Side-chain changes in a minibinder against a DUF4376 protein

The target is a DUF4376 domain-containing protein from Nostocaceae.

Target sequence: MTYIAHTQQPVSEQTLAQAVAPELLTSREIDFYEHELYIGERLVARIVYDHADFVTERWVVMVNNAEVFRRSWWQKCFDDTQWHYSRGKLPVQEQEAPAATTGNEIMAQIAQACENLGLELVDDGIYRGDEKLGEVGFTDGNWWVIHASSGQQQKAVCESAIAGVRLLLQVADWDELLDKAFDELTADEWLLVMESEPVRELVAA

Starting binder sequence: MSPDEFFLDYVERWIRRERAAGESDEALLRQARNFIPRFVEFASRRARRRGTPLSQREVDELIAELEDEVIEILRRL

Computed backbone of the complex, before any changes:
């Protein structure tokens, strides 16, 4: 029952003296091209990037997997989502049920994530062609990922099956290049950076 | 040479090559706009590995800055 004193609300023009800290939007980066937006622990939207050749506004605000609006700047997506939420104008994001995690359900989520990203899941891990990228799993209530390049086979915590599989793709593409100074990159290495395909979900899935 | 200068040098050479092959400036700008987010993604992941991650404001500003620079290259050439 909190009024925001600096907003115009058609329901009550008489309550302008009270200011309570508004429910503030926060963001969580899933990867460079995808962010989740929260009020507290409640997911309210996502910001995703449109990679298509013929668009100029590429940051897209999604609710229930449907575009609500788009902007040229990520920050405008964030700010306008906050604005619409505060006015009760943002569509309501359906929440996912808490993870019920039998072994079959865990493997199904990992398999779906791999399919969405064009990868092959086999008994010993996740592959792109002949290259093993690593493994994703769920134990003791936590999703985790192990990169094949890790000498210590160290589990890193991640938020979901899809987040873990995305992390495997990020490391495999540029791992050696990220440690170089920019003037140490060769022309072929610049080509690899500039013309590699971004990690994105397959639309048809 | 700064990181941005390496990226822009790559784009300038690419523009010269593609113009020689007959591509229009409108098509080149559209295609270069795919290079820009890839470079900024690379820079962002590199910065995170070094312990100084880019904020989303810095990402927005870098993308806009590089778009302006590519437009300037197209006008100059």
């Amino acid at each position: 029952m909190t009024y925001i004193a600096h907003t115009q609300q058609p329901v009550s023009e008489q309550t302008l003296a009270q200011a309570v800290a508004p429910e503030l939007l926060t963001s969580r980066e899933i990867d460079f091209y995808e962010h989740e937006l929260y009020i507290g622990e409640r997911l309210v939207a996502r910001i995703v990037y449109d990679h298509a050749d013929f668009v100029t506004e590429r940051w897209v605000v999604m609710v229930n997997n449907a575009e609500v609006f788009r902007r040229s700047w990520w920050q405008k997506c964030f700010d306008d989502t906050q604005w619409h939420y505060s006015r009760g104008k943002l569509p309501v994001q359906e929440q996912e049920a808490p993870a019920a995690t039998t072994g079959n359900e865990i493997m199904a989520q990992i398999a779906q994530a791999c399919e969405n990203l064009g990868l092959e899941l086999v008994d010993d891990g996740i592959y792109r062609g002949d290259e093993k990228l690593g493994e994703v799993g769920f134990t003791d209530g936590n999703w985790w990922v192990i990169h094949a390049s890790s000498g210590q086979q160290q589990k890193a915590v991640c938020e979901s099956a899809i987040a873990g599989v995305r992390l495997l793709l990020q490391v495999a593409d540029w791992d050696e290049l990220l440690d170089k100074a920019f003037d140490e990159l060769t022309a072929d290495e610049w080509l690899l950076v500039m013309e590699s395909e971004p990690v994105r979900e397959l639309v048809a899935a | 040479m700064s990181p941005d200068e390496f990226f822009l040098d790559y784009v300038e050479r690419w523009i010269r090559r593609e113009r020689a092959a007959g591509e229009s400036d409108e098509a080149l700008l559209r295609q270069a706009r795919n290079f820009i987010p890839r470079f900024v993604e690379f820079a962002s992941r590199r910065a995170r590995r070094r312990g100084t991650p880019l904020s989303q404001r810095e990402v927005d500003e870098l993308i806009a800055e590089l778009e302006d620079e590519v437009i300037e290259i197209l006008r100059r050439l």

Every structure and outcome below is a computational prediction, untested in the laboratory.

1. The mutant R38Y, E41Q, D60N is predicted to bind far worse than the starting design, which remains the baseline. Originally, the binder's Arg38 hydrogen-bonds to target Ser196, its Glu41 to target Tyr33, and its Asp60 to the backbone of target Trp74 and Gln75. The mutant cannot be placed reliably on the target, so its contacts are unknown and no single change can be blamed.

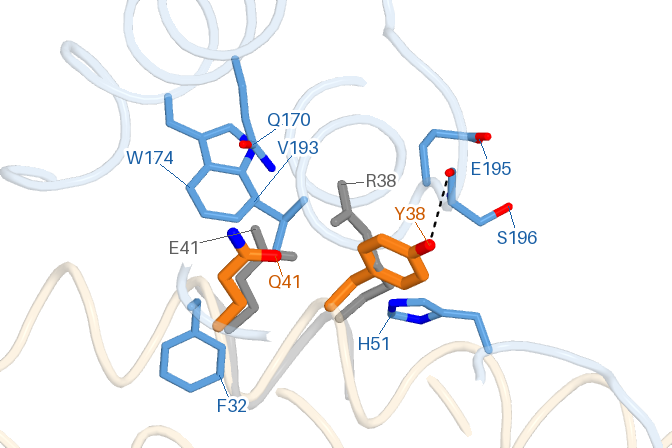
R38Y and E41Q near target Phe32, Trp174 and Ser196, with old side chains gray, new ones orange and target residues blue. Only one of the repeated predictions is pictured each time, with dashes for its possible hydrogen bonds; the text goes by what most predictions agree on, which may be fewer bonds.

2. P37M is expected to help, and the mutant becomes the baseline. In the binder's second helix, Pro37 touches only target Tyr49, whereas methionine also reaches target Phe32, Tyr33 and Trp59. A long, flexible, nonpolar side chain plausibly fills this aromatic patch better, and removing proline may also steady the helix.

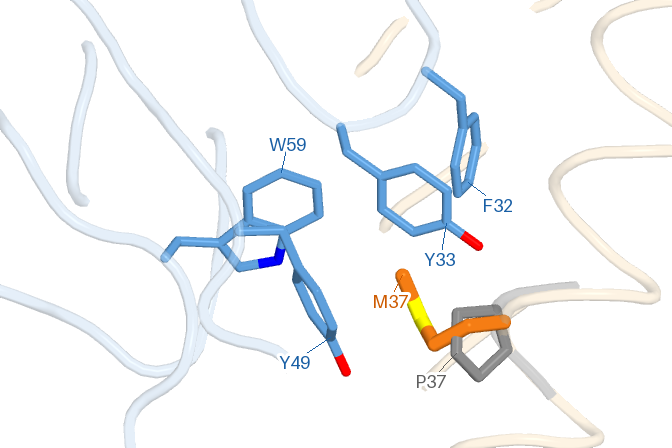
P37M among target Phe32, Tyr33, Tyr49 and Trp59.

3. With P3R and E41D, the binder is predicted to bind far worse, and the baseline stands. In the first helix, arginine retains Pro3's contact with target Phe182 but not with target Trp190. Aspartate, one carbon shorter than Glu41, still lies against target Phe32 and Trp174 but loses its hydrogen bond to target Tyr33. Shorter reach may explain the decline, though the added charge at position 3 could contribute.

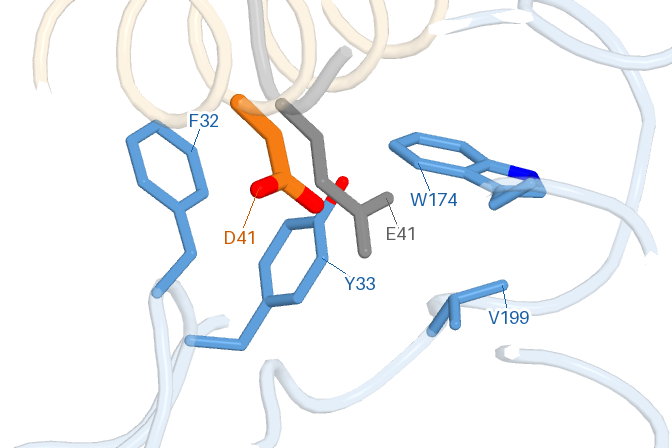
E41D beside target Phe32, Tyr33 and Trp174.

4. F39V and Q56M together are expected to help, and both are carried forward. Valine gives up Phe39's contact with target Trp190 and only grazes target Met194. In the third helix, methionine loses Gln56's hydrogen bond to target His35 but rests against the target's His35, Trp74 and now Trp59, rings that should suit a nonpolar chain. The binder's Met1 also gains backbone hydrogen bonds to target Asp183, Leu185 and Trp190. The two changes' contributions cannot be separated.

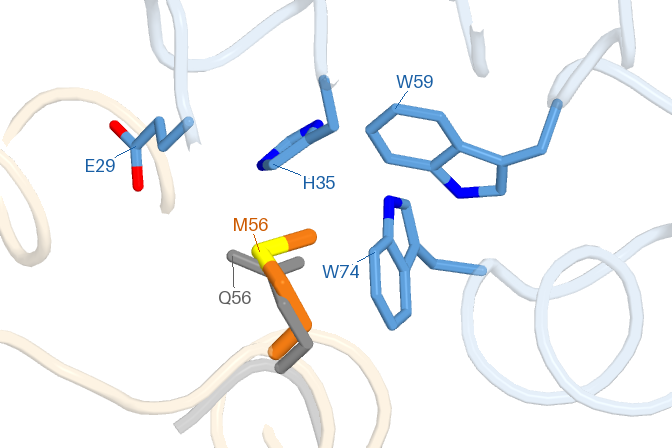
Q56M beside target His35, Trp59 and Trp74.

5. The pair F42I and S44Y is predicted to bind worse and is dropped. The binder's Phe42 sits in a broad hydrophobic pocket, where isoleucine keeps target Trp174, Phe182 and Val193 but loses target Leu177, Leu178, Leu185 and Trp190. Tyr44 retains serine's contact with target Phe32 and adds a hydrogen bond to target Glu29. An underfilled pocket is the likelier cause, although the binder's Met1 also loses its hydrogen bonds.

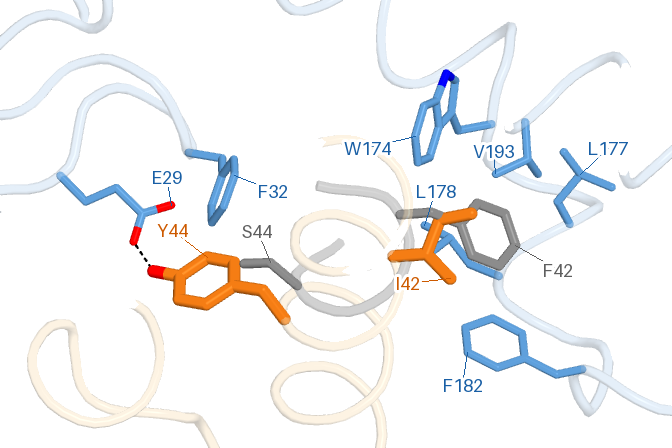
F42I and S44Y with target Glu29, Phe32, Trp174, Leu178 and Phe182.

6. F35Y leaves predicted binding about the same, so the baseline keeps phenylalanine. Either ring lies against target Met194, and the added hydroxyl finds no partner on the target.

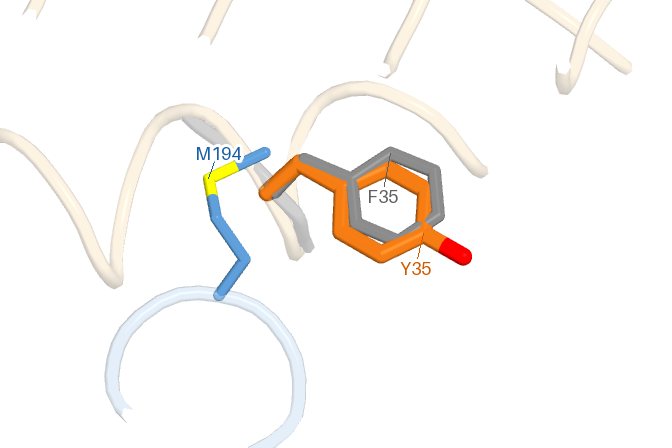
F35Y next to target Met194.

7. R50L is expected neither to help nor to hurt, and is not retained. The binder's Arg50 hydrogen-bonds to the backbone of target Asp179 and Lys180, while leucine makes no lasting contact. These bonds appear dispensable, perhaps because water can satisfy the same groups.

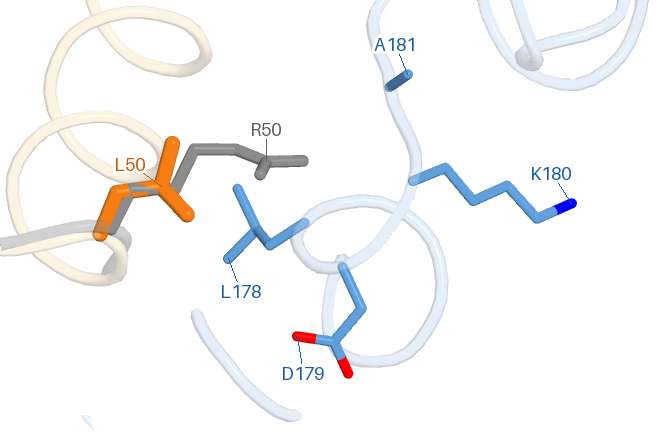
R50L near target Asp179 and Lys180.

8. S44Y alone is predicted to bind about as well as the baseline, which stays. Tyrosine again adds packing and a hydrogen bond at target Glu29 to serine's contact with target Phe32, without evident benefit. Its harmlessness here points to F42I as the damaging change in mutant 5.

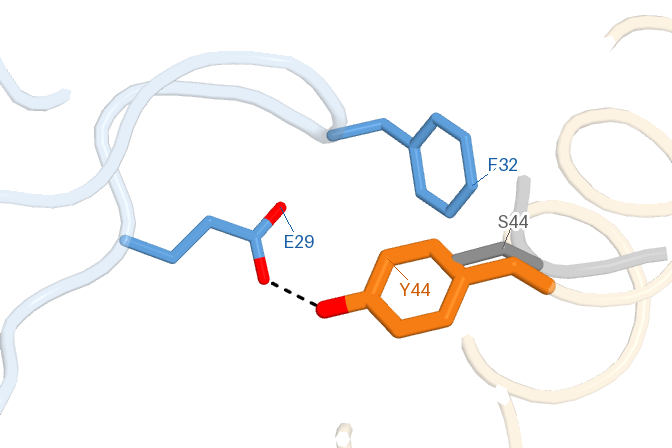
S44Y beside target Glu29 and Phe32.

9. Combining Y10W with R45Y has little predicted effect, and the baseline holds. Tryptophan keeps Tyr10's packing on target Leu191 and Met194 but loses its hydrogen bond to target Glu195. Tyr45 gives up arginine's hydrogen bond to target Gln170 and extends its packing to target Leu167 and Val171. Gains and losses may cancel, or each may be small.

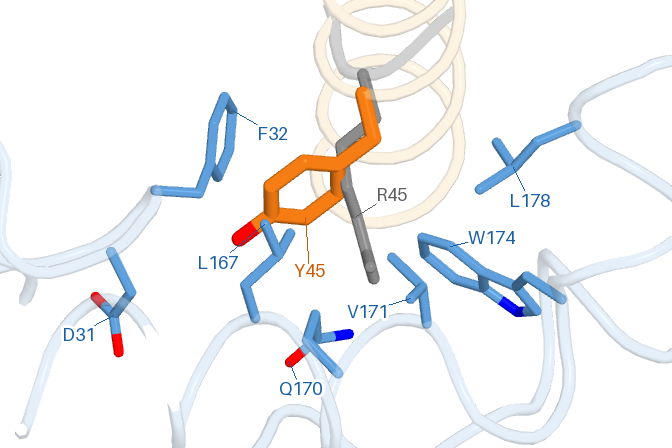
R45Y near target Leu167, Gln170, Val171, Trp174 and Leu178.

10. For F6A, predicted binding is essentially unchanged, and the mutant is set aside. The binder's Phe6 covers target Ala187, Trp190, Leu191 and Met194, whereas alanine touches only Trp190. The binder's Met1 loses its hydrogen bonds too. The contacts do not explain this tolerance, but it suggests that this end of the first helix contributes little.

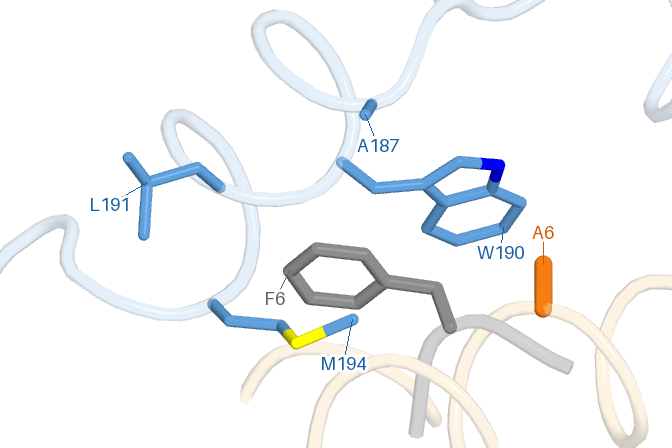
F6A beside target Ala187, Trp190, Leu191 and Met194.

11. P3L is expected to make little difference and is not adopted. Leucine preserves proline's contact with target Trp190 and loses the one with target Phe182. Binder position 3 therefore seems not to require proline, at least when the replacement is nonpolar.

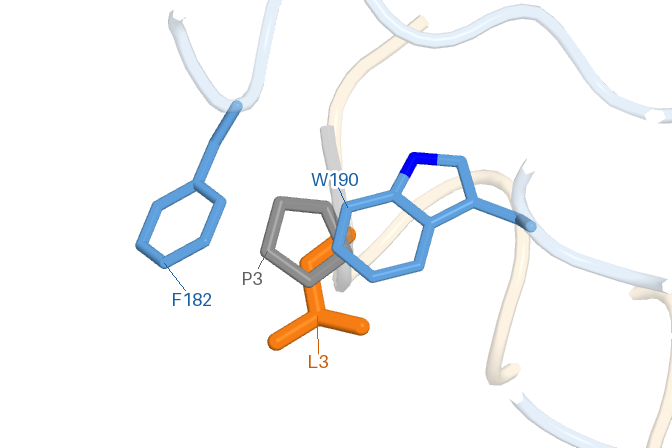
P3L near target Phe182 and Trp190.

12. The mutant S44Y, R45Y, R50Q is predicted to bind better and becomes the baseline. Tyr44 again hydrogen-bonds to target Glu29. Tyr45 trades arginine's bond to target Gln170 for one to the backbone of target Phe32, and packs against target Phe32, Leu167, Gln170, Val171 and Leu178. Gln50 bonds to the backbone of target Leu178 and Lys180, where arginine engaged Asp179 and Lys180. The binder's Glu41 also gains a hydrogen bond to target Gln170. Neither tyrosine was part of an improvement earlier, so the changes may cooperate, but Gln50 is never tested alone.

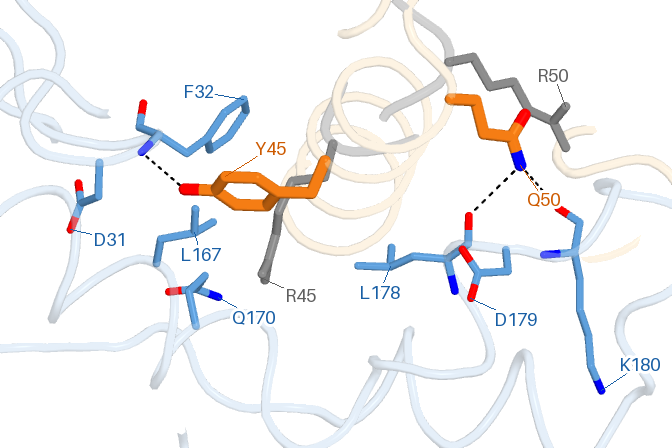
R45Y and R50Q with target Phe32, Leu167, Gln170, Leu178 and Lys180.

13. Together, M37F and E41V are expected to hurt greatly, and neither is kept. Phenylalanine exchanges Met37's contact with target Tyr33 for one with target Trp59. Valine still touches target Phe32, Tyr33 and Trp174 but cannot form Glu41's hydrogen bonds to target Tyr33 and Gln170. Losing those bonds is a plausible cause, though a rigid ring at position 37 may also fit poorly.

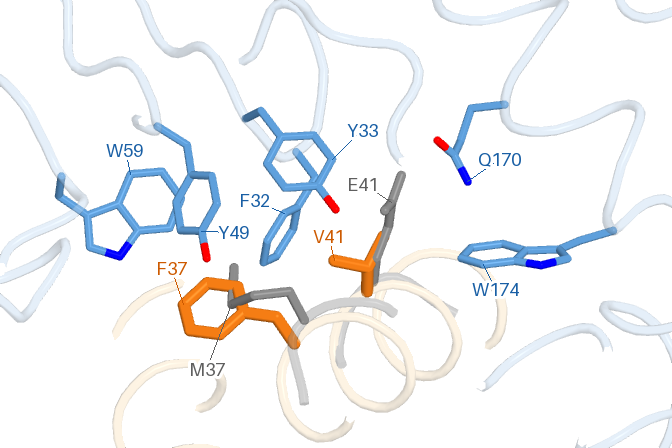
M37F and E41V among target Phe32, Tyr33, Tyr49, Gln170 and Trp174.

14. P3K with E41D is predicted to bind worse, leaving the baseline in place. Lysine keeps proline's contacts with target Phe182 and Trp190, and this time aspartate preserves the hydrogen bonds to target Tyr33 and Gln170. However, the binder's Tyr45 loses target Val171 and Leu178, so the shorter acid may hold its bonds at the expense of nearby packing. As in mutant 3, a positive charge at position 3 could share the blame.

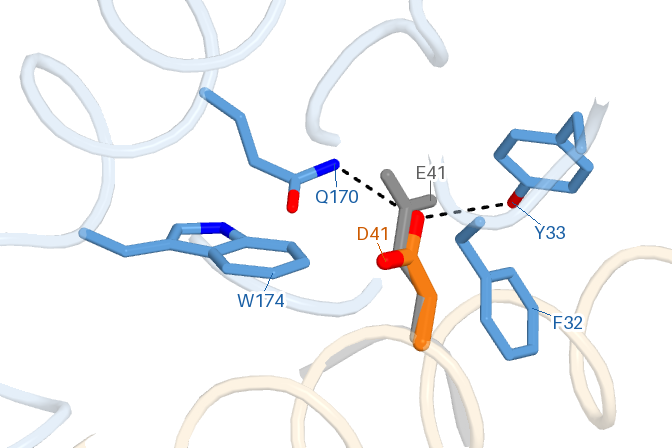
E41D beside target Phe32, Tyr33, Gln170 and Trp174.

15. R38N and A43G yield no appreciable shift in predicted binding and are not carried forward. The binder's Arg38 hydrogen-bonds to target Tyr33 and lies against target Ser196 and Pro198. Asparagine instead bonds to the backbone of target Val193, Met194 and Ser196, which may compensate. Ala43 only brushes target Phe182, so glycine has little contact to lose.

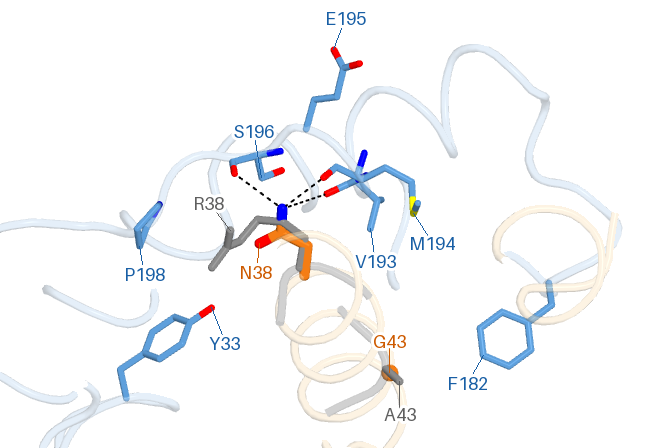
R38N and A43G near target Tyr33, Phe182, Val193, Met194 and Ser196.

The best design overall is mutant 12, which carries P37M, F39V, S44Y, R45Y, R50Q and Q56M. It is predicted to bind far better than the starting design, and its interface is modelled with confidence.

Final binder sequence: MSPDEFFLDYVERWIRRERAAGESDEALLRQARNFIMRVVEFAYYRARRQGTPLSMREVDELIAELEDEVIEILRRL

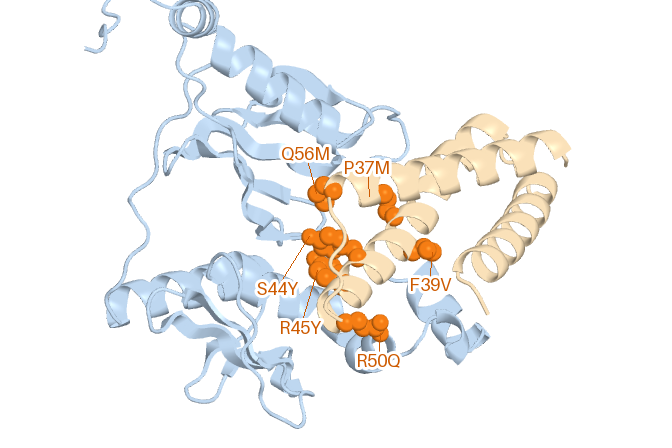
The final complex, with the target pale blue, the binder pale orange and side chains that differ from the start as orange spheres.

The predictions favor an interface carried by the binder's second helix. Position 42 appears to need a large aromatic side chain for the pocket around target Trp174, Leu178 and Phe182. Position 37 favors flexible, nonpolar methionine against target Phe32, Tyr33 and Tyr49. Position 41 favors glutamate, reaching target Tyr33 and Gln170: every mutant replacing it is predicted to bind worse, although each carries another change.

Tyr44, Tyr45 and Gln50 are favored as a set, as are Val39 and Met56, the latter against target His35, Trp59 and Trp74. Positions 6, 10, 35, 38 and 43 tolerate the replacements tried. The predictions argue against shrinking Phe42, against shortening or neutralizing Glu41 and, less certainly, against a positive charge at position 3.